# A minibinder against a NifB/NifX family protein

The target, a NifB/NifX family molybdenum-iron cluster-binding protein from Bacillota: MKLAISAAGKDRESRLDSRFGRCAYFVVCDTETGEVQAVPNEAGEAGGGAGIKAAQIVVGTGAGALVTGNIGPNALEVLQRAGLKSYVAEGGKVEEIVEAFNSGRLREITDPTTGHHGGLRGSGRGARSR

The starting binder, 73 residues long: QAVDDRARLRRLRRAFLAFISIAARQFRRGDDRDLTREFRRRIRRARSFEEAQRLYNEFVDELLRRERRRRRQ

Predicted starting complex, target first:
């Protein structure tokens, strides 16, 4: 399976960028072979719609899952409808995040209205209305 | 290999159908249902990422054209 990670750089040693829509790169790792490639996120400057454009980029990579820190509800909805599971990480290097994913240690984001923090409750009350 | 390609194509189509829905909601005019239905139909038949992306861009361009006409009226 291919795993996409929002990152500040293009390498295994690069750190997570917690901002899904504005990260510099999506690093895509094949979790079975360990092969890594990076795709620049050219949506990062867009004023409105950066999250939607970033989701298009992730879909284009062929990834089956995403790891990020924060993701908006519209982008999360698209990824979920496409059959991609999204997970939250609080930081670390790409290589550490891949290992945490493979070990089942990352929390899945399942509710579009709370997609800011891995399904954390309470913070999304206003977002739930819209 | 062929199974992986079908799964990827299925994900692509679902993603772009969701993009269509989200774009349509942002224009709040309601009169664009015919356009949305037409482009959903074309996206369901898309055979590549590039084709699906081209169709989505065309849909957004037409939505924007319709919105500009409505604002100037």
């Amino acid at each position: 399976m291919k795993l996409a990670i929002s990152a500040a750089g293009k390498d295994r040693e690069s750190r997570l960028d917690s901002r899904f829509g504005r990260c510099a790169y999506f690093v895509v790792c094949d979790t079975e072979t360990g092969e890594v490639q990076a795709v620049p996120n050219e949506a990062g400057e867009a004023g409105g719609g950066a999250g939607i454009k970033a989701a298009q980029i992730v879909v284009g990579t062929g990834a089956g899952a995403l790891v990020t820190g924060n993701i908006g509800p519209n982008a999360l909805e698209v990824l979920q409808r496409a059959g991609l599971k999204s997970y939250v990480a609080e930081g670390g290097k790409v290589e550490e995040i891949v290992e945490a994913f493979n070990s089942g240690r990352l929390r899945e984001i399942t509710d579009p209205t709370t997609g800011h923090h891995g399904g954390l409750r309470g913070s999304g009350r206003g977002a739930r209305s819209r | 290999q062929a199974v992986d390609d079908r799964a990827r194509l299925r994900r692509l189509r679902r993603a772009f159908l969701a993009f269509i829905s989200i774009a349509a909601r942002q224009f709040r005019r309601g009169d664009d249902r015919d356009l949305t239905r037409e482009f959903r139909r074309r996206i369901r038949r898309a055979r590549s990422f590039e084709e699906a992306q081209r169709l989505y861009n065309e849909f957004v361009d037409e939505l924007l054209r319709r919105e500009r006409r409505r604002r100037r009226q």

The site is mostly helical. Target Ile52, Val59, Val78 and Ala82 offer nonpolar surface, with polar Gln56 and Asn74 and charged Glu77 and Arg81 alongside. The binder lays helix 1 across this face and adds Phe49 and Tyr56 from helix 3. Residues belong to the binder unless marked as the target's.

All structures here are predicted, and each verdict on binding is computed from them rather than measured. Every mutant is built from, and compared with, the current lead, initially the starting binder.

## Along helix 1

The first mutant combines p.Arg8Gln with p.Ile22Arg, and computed binding goes down. In the lead, Arg8 hydrogen-bonds to the backbone of target Gly60 and rests against target Gly62, while Ile22 meets target Ile52 and Asn74. The mutant cannot be placed reliably, so its contacts are unknown. Glutamine may fall short of the backbone, or a charged arginine may sit poorly beside the target's isoleucine.

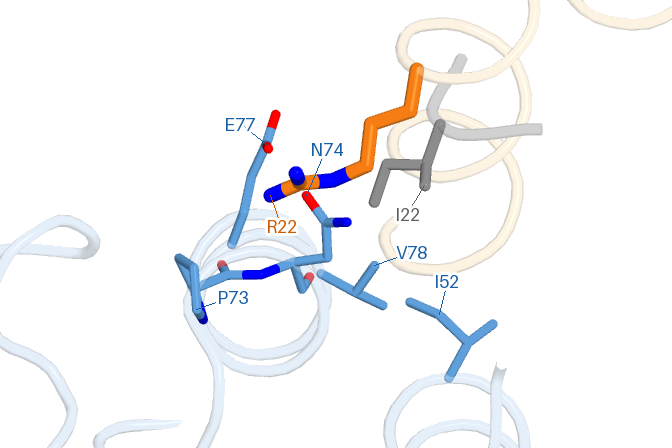
The p.Ile22Arg change, laid onto the lead's pose near target Ile52, Asn74 and Glu77, with the old side chain gray, the new one orange and target residues blue. The close-ups each come from a single predicted structure, whose polar contacts are dashed; the text follows the consensus of the predictions, so the two can differ.

Together, p.Phe16Leu and p.Gln26Asp are expected to hurt binding. Phe16 lies against target Gln56, and Gln26 only grazes target Asn74. No dependable binding mode emerges for the mutant. Losing the broad aromatic face is one plausible cause, though the new charge at position 26 could also contribute.

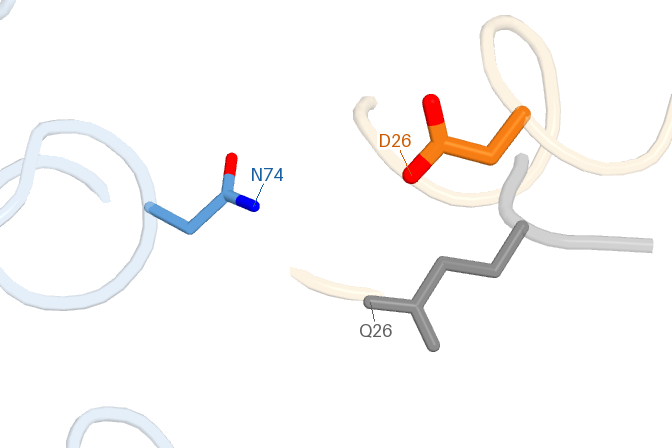
The p.Gln26Asp change, laid onto the lead's pose near target Asn74.

With p.Ala18Thr and p.Phe19Ala, computed binding is essentially unchanged. Ala18 touches target Val78 and Arg81, and threonine keeps only the latter. Phe19 spans target Ile52, Ala55, Gln56 and Val78, whereas alanine just brushes Gln56 and Val78. The binder shifts: Ala15 trades target Val59 for Ala82, Phe16 picks up target Val59, and Ile22 trades target Asn74 for Val78. This resettling may compensate for the missing ring. The mutant is not kept.

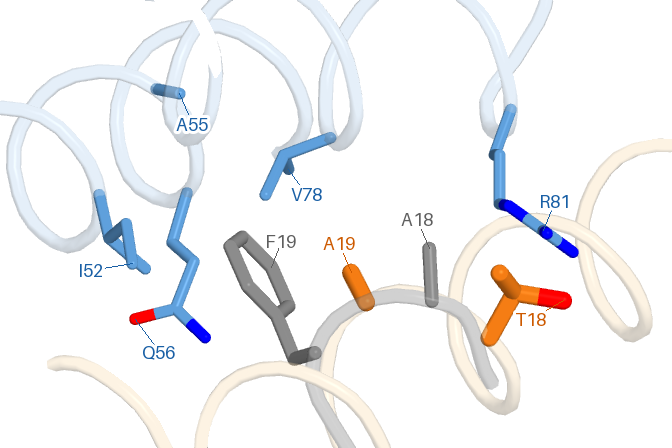
The p.Phe19Ala and p.Ala18Thr changes, with target Ile52, Ala55, Gln56, Val78 and Arg81.

Pairing p.Leu12Gln with p.Leu55Val gives a predicted loss. Leu12 has only a glancing contact with target Val59, Leu55 has no consistent one, and the mutant's placement is uncertain. The contacts do not explain this result. The leucines may support the binder's own fold, and valine is a poorer helix former.

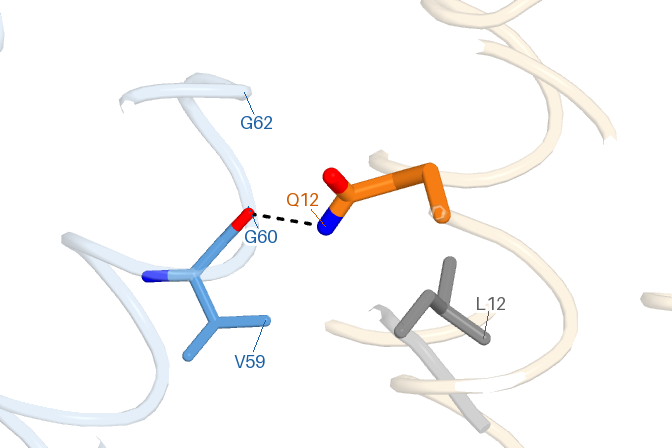
The p.Leu12Gln change, with target Val59, Gly60 and Gly62.

The combination of p.Ala18Leu and p.Ile22Tyr is predicted to weaken binding. Both enlarge side chains that already touch the target, Ala18 at its Val78 and Arg81, and Ile22 at its Ile52 and Asn74. The prediction yields no trustworthy arrangement. Extra bulk at either position could hold the helix away from the surface.

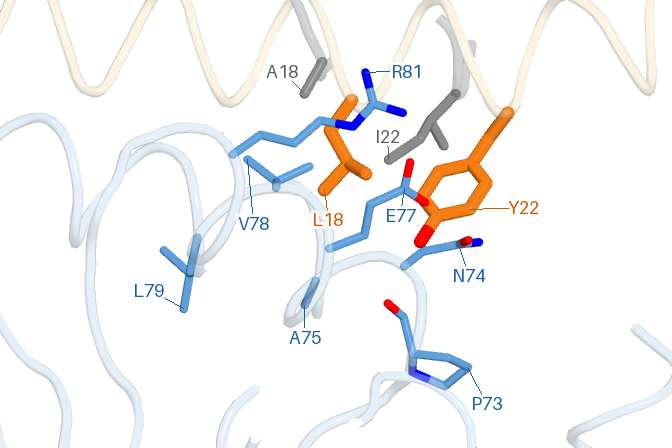
The p.Ile22Tyr and p.Ala18Leu changes, laid onto the lead's pose near target Asn74, Glu77, Val78 and Arg81.

## Helix 1 and its neighbor, helix 3

Computed binding falls with p.Arg11Lys and p.Phe49Leu. Arg11 lies along target Ala82 and Leu84, and Phe49 covers target Gly60. Lysine keeps the charge and leucine stays hydrophobic, yet the mutant has no well-defined position on the target. Both replace a flat group with a different shape, but the contacts cannot say which matters.

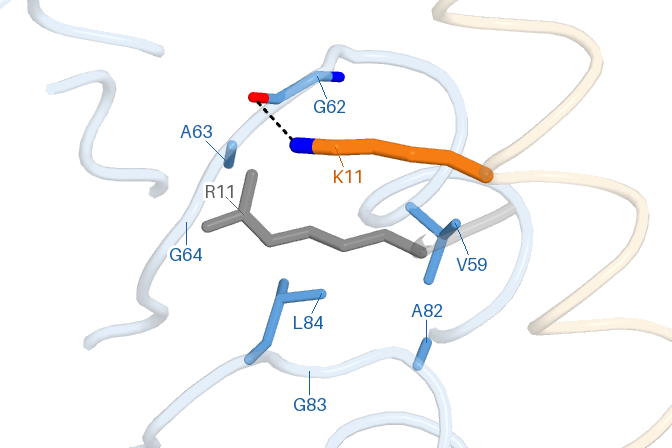
The p.Arg11Lys change, with target Gly62, Ala63, Ala82 and Leu84.

A mutant carrying p.Ala15Trp and p.Arg25His also shows a predicted loss. Ala15 sits against target Val59, and Arg25 forms a salt bridge with target Glu77. The new complex is too uncertain to read. Tryptophan may be too large for a space filled by a methyl group, and histidine, shorter and mostly neutral, is unlikely to preserve the bridge.

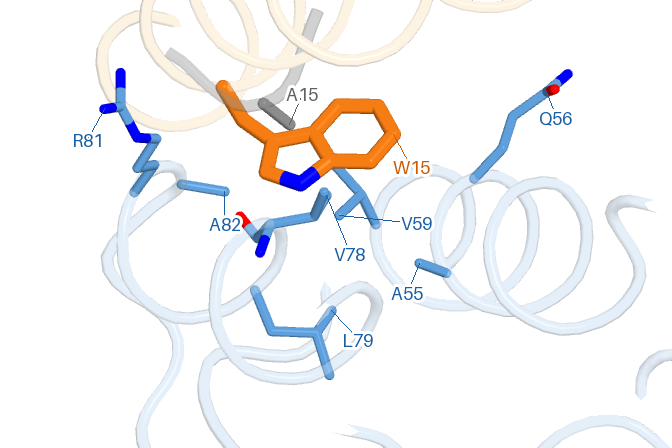
The p.Ala15Trp change, with target Gln56, Val59, Val78 and Ala82.

Introducing p.Ala15Val with p.Phe49Ile is expected to hurt. The lead's contacts at these positions are with target Val59 and Gly60, respectively, and the mutant does not dock convincingly. Both new side chains branch at the beta carbon, placing bulk near the helix backbone. Even this modest enlargement at position 15 may crowd the interface, although the lost ring at 49 is another candidate.

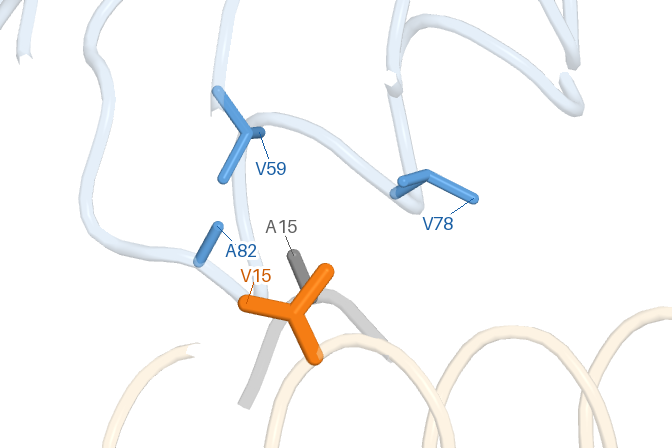
The p.Ala15Val change, with target Val59, Val78 and Ala82.

For p.Ala18Asp with p.Phe19Tyr, computed binding goes down. The mutant's orientation is unresolved, leaving only the old contacts to reason from. Aspartate might seem a partner for target Arg81, but position 18 also faces target Val78, where burying a charge would be costly. Tyrosine adds a hydroxyl to a ring already surrounded by target Ile52, Ala55, Gln56 and Val78.

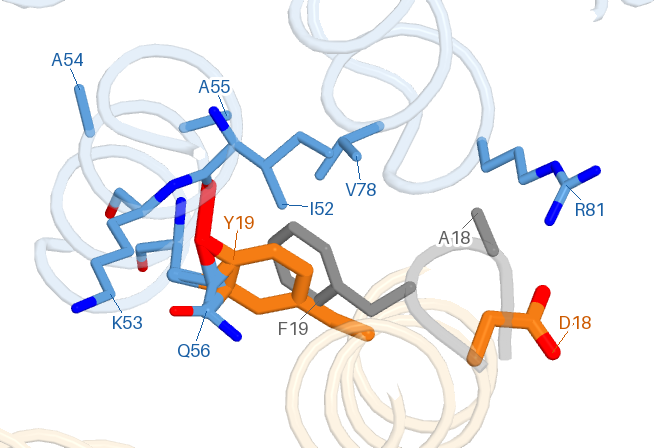
The p.Phe19Tyr and p.Ala18Asp changes, with target Ile52, Gln56, Val78 and Arg81.

Combining p.Ala15Ile with p.Phe19Tyr is likewise predicted to weaken binding, again without a reliable complex. Isoleucine adds bulk where alanine meets target Val59, and tyrosine lengthens the ring beside target Ile52. The results fit the idea that this face of helix 1 has little spare room, though neither change is tested alone.

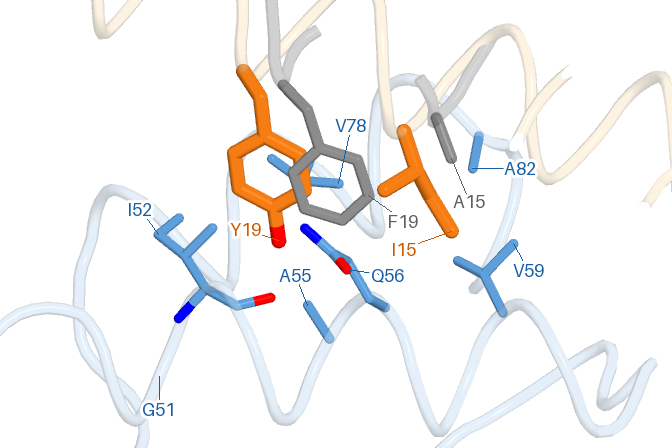
The p.Phe19Tyr and p.Ala15Ile changes, laid onto the lead's pose near target Ile52, Gln56, Val59 and Val78.

## Around target Arg81 and Gly60

With p.Ser21Asp and p.Leu64Arg, computed binding goes up sharply. Ser21 has no consistent partner on the target, but Asp21 forms a salt bridge with target Arg81. Position 64 stays out of steady contact as either leucine or arginine. Arg40, on helix 2, now lies near target Arg81, a pairing of like charges that the aspartate may soften. The new bridge is the likeliest source of the gain, although an indirect effect of Arg64 cannot be excluded. This mutant becomes the current lead, and both changes carry forward.

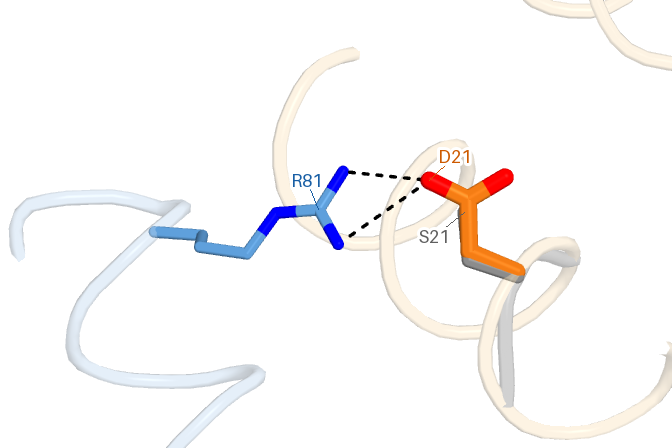
The p.Ser21Asp change, with target Arg81.

A large predicted loss follows p.Arg11Met and p.Ala18Asp. In the current lead, Arg11 touches target Leu84 and Ala18 still meets target Val78 and Arg81. The mutant finds no credible placement. Methionine removes a polar tip, while Asp18 again puts charge by a nonpolar surface, now one helical turn from Asp21. Acid near the target's arginine probably needs the right location to be useful.

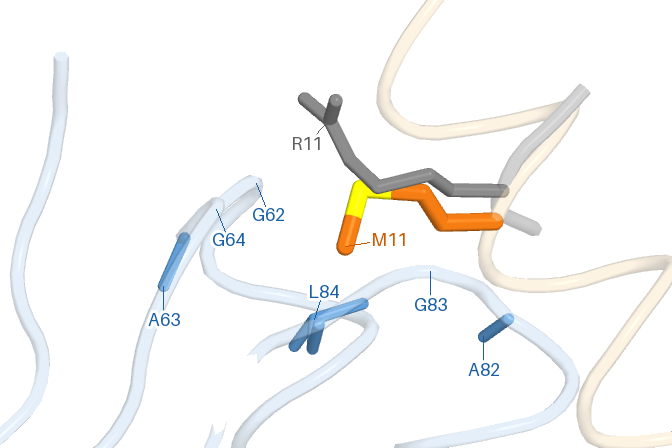
The p.Arg11Met change, laid onto the lead's pose near target Ala63, Ala82 and Leu84.

Together, p.Arg8Thr and p.Phe49Thr are predicted to weaken binding greatly. Arg8 in this lead rests against target Gly62, with its charge near target Lys2. Thr8 only skims target Val59, Gly60 and Gly62. Phe49 covers target Gln56 and Gly60, but Thr49 makes no lasting contact. Arg11 gains a hydrogen bond to the backbone of target Ala63, and Leu12 settles against target Val59. These additions apparently cannot make up for the surface that the short threonines leave uncovered.

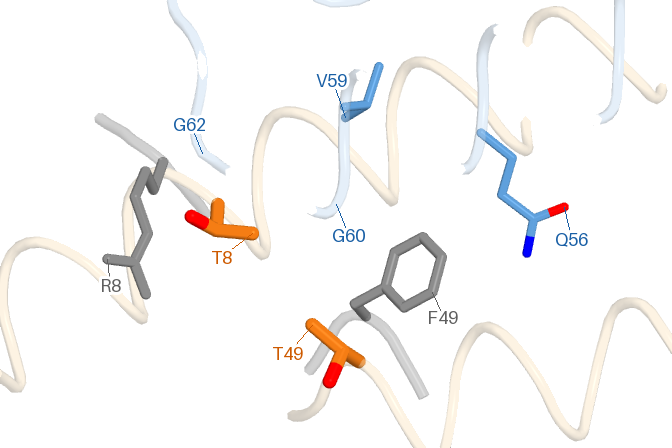
The p.Arg8Thr and p.Phe49Thr changes, with target Gln56, Val59, Gly60 and Gly62.

Computed binding drops steeply with p.Asp21Tyr and p.Arg25Lys. Tyr21 leans against target Arg81 but cannot replace the salt bridge. Lys25, though still positive, hardly reaches target Glu77, so that bridge goes too. Arg40 no longer sits near target Arg81, yet this relief does not rescue the mutant. The two bridges appear important, but their separate contributions are unknown.

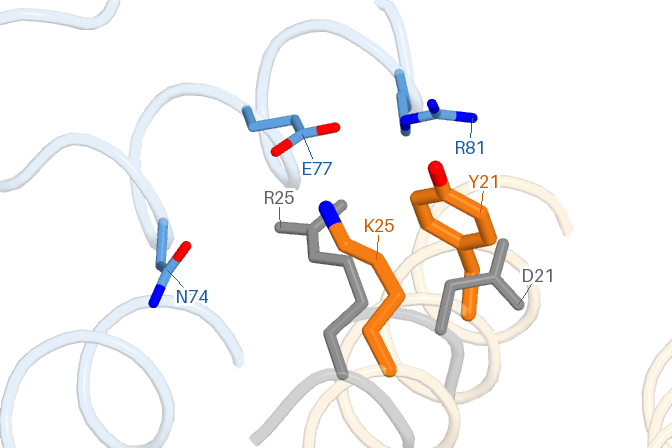
The p.Asp21Tyr and p.Arg25Lys changes, with target Asn74, Glu77 and Arg81.

The pair p.Leu12Asn and p.Arg40Phe is expected to hurt badly. Leu12 lightly touches target Val59, and Arg40 holds a like charge near target Arg81. Removing that charge sounds helpful, but no reliable binding mode remains, and the contacts offer little explanation. As with glutamine earlier, a polar residue at 12 may disturb hydrophobic packing.

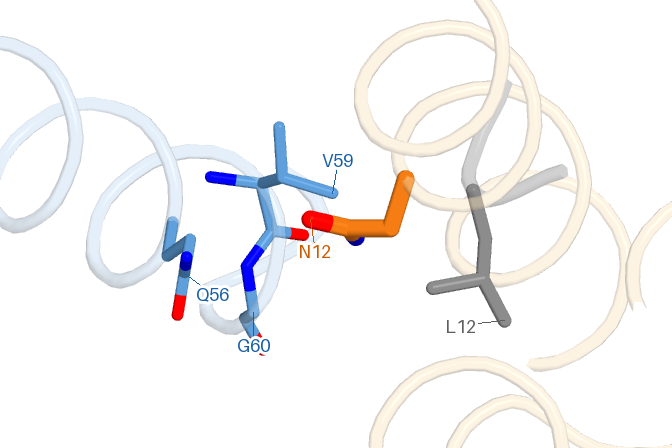
The p.Leu12Asn change, laid onto the lead's pose near target Gln56, Val59 and Gly60.

With p.Arg11Gln and p.Phe49Leu, computed binding holds about level. Gln11 keeps arginine's contact with target Leu84 and adds target Ala82. Leu49 retains target Gly60 but loses target Gln56. This lead therefore seems to need neither the charge at 11 nor the ring at 49. The earlier loss involving Leu49 may reflect its Lys11 partner or the different lead. Neither change is kept.

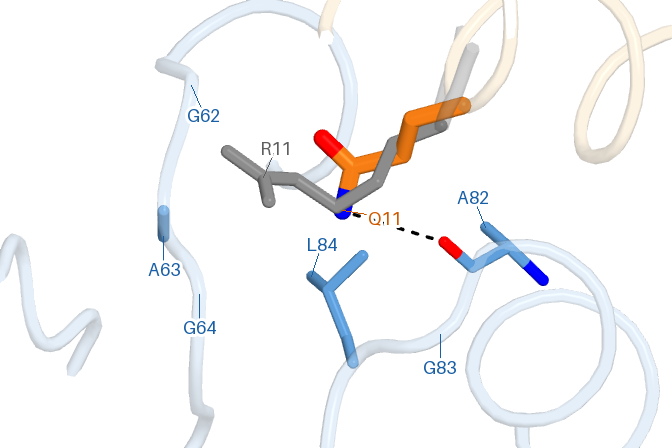
The p.Arg11Gln change, with target Gly62, Ala63, Ala82 and Leu84.

## Facing target Ile52 and Gln56

Applying p.Phe19Gly with p.Ile22Val gives a predicted gain. Gly19 only brushes target Ile52, Gln56 and Val78, and gives up the ring's contact with target Ala55. Val22 keeps isoleucine's contacts with target Ile52, Asn74 and Glu77. On helix 3, Phe49 moves from target Gln56 to Ile57, Tyr56 gains target Lys53, and Gln53 loses a hydrogen bond to target Gln56. Glycine usually destabilizes helices, but the smaller side chains may let the surfaces settle together differently. That fits the earlier tolerance of Ala19, though neither change is isolated. This mutant becomes the current lead, with both changes kept.

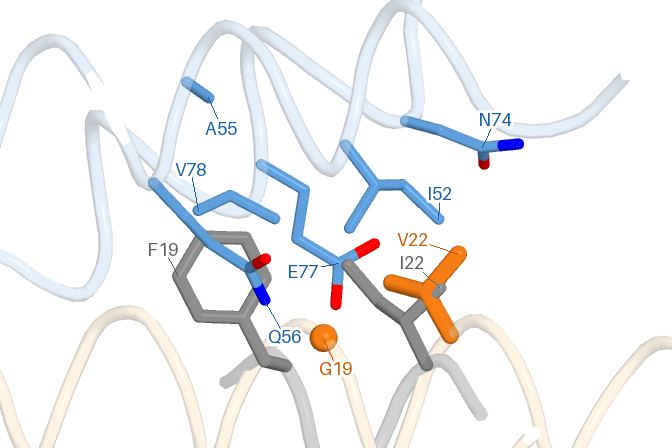
The p.Ile22Val and p.Phe19Gly changes, with target Ile52, Gln56, Asn74, Glu77 and Val78.

For p.Phe16Asp with p.Leu17Phe, the result is a large predicted loss. Asp16 hydrogen-bonds to target Gln56, where phenylalanine provided a broad contact. Position 17 only grazes target Arg81, before and after. Position 16 is thus the likelier cause: a hydrogen bond may not repay a lost ring and the cost of stripping water from a carboxylate.

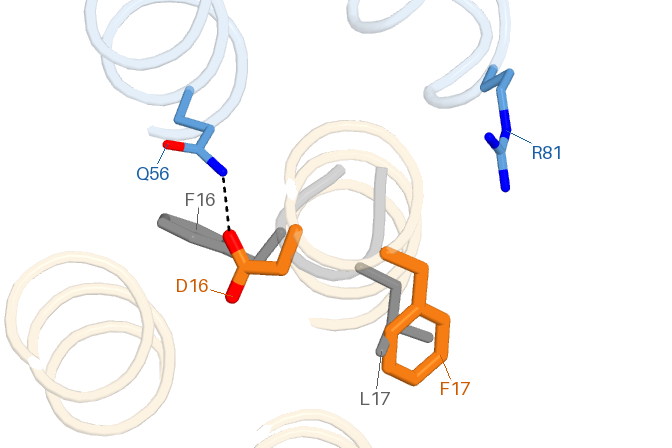
The p.Phe16Asp and p.Leu17Phe changes, with the old binder laid onto the new pose near target Gln56 and Arg81.

## The interface as a whole

The best design overall carries p.Phe19Gly, p.Ser21Asp, p.Ile22Val and p.Leu64Arg. Its predicted binding is far stronger than that of the starting binder, and its interface is modelled with confidence.

Its sequence: QAVDDRARLRRLRRAFLAGIDVAARQFRRGDDRDLTREFRRRIRRARSFEEAQRLYNEFVDELRRRERRRRRQ

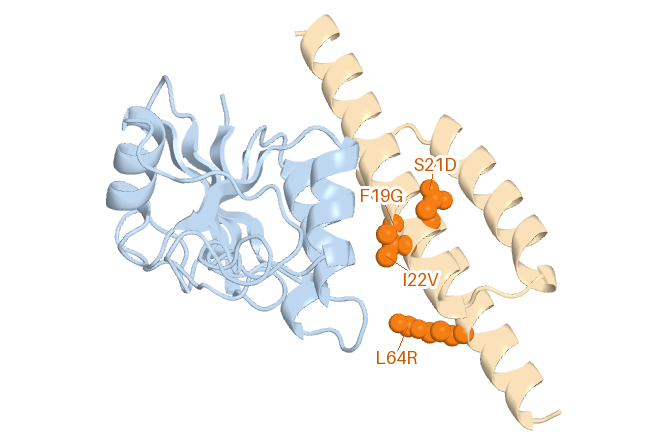
The whole final complex, with the target pale blue, the binder pale orange and side chains that differ from the start as orange spheres.

Because all changes come in pairs, preferences at single positions remain inferences. The predictions favor a helix with small residues facing the target's nonpolar patch: Ala15 at target Val59, Ala18 at target Val78 and Arg81, Gly19 beside them, and Val22 at target Ile52. Along its edge they favor complementary charges, with Asp21 bridging to target Arg81 and Arg25 to target Glu77.

Larger side chains complete the predicted interface. Phe16 covers target Gln56, Phe49 meets target Ile57 and Gly60, and Tyr56 lies against target Ile52, Lys53 and Gln56. Arg11 hydrogen-bonds to the backbone of target Ala63, while Arg14 rests on target Arg81 and Ala82. An earlier lead tolerates glutamine at 11 together with leucine at 49.

The predictions argue against added bulk at 15, 19 and 22, leucine or aspartate at 18, polar residues at 12, removing the ring at 16, threonines at 8 and 49 together, and disrupting the two salt bridges. They favor a close-fitting helix with opposite charges placed to meet the target's Glu77 and Arg81.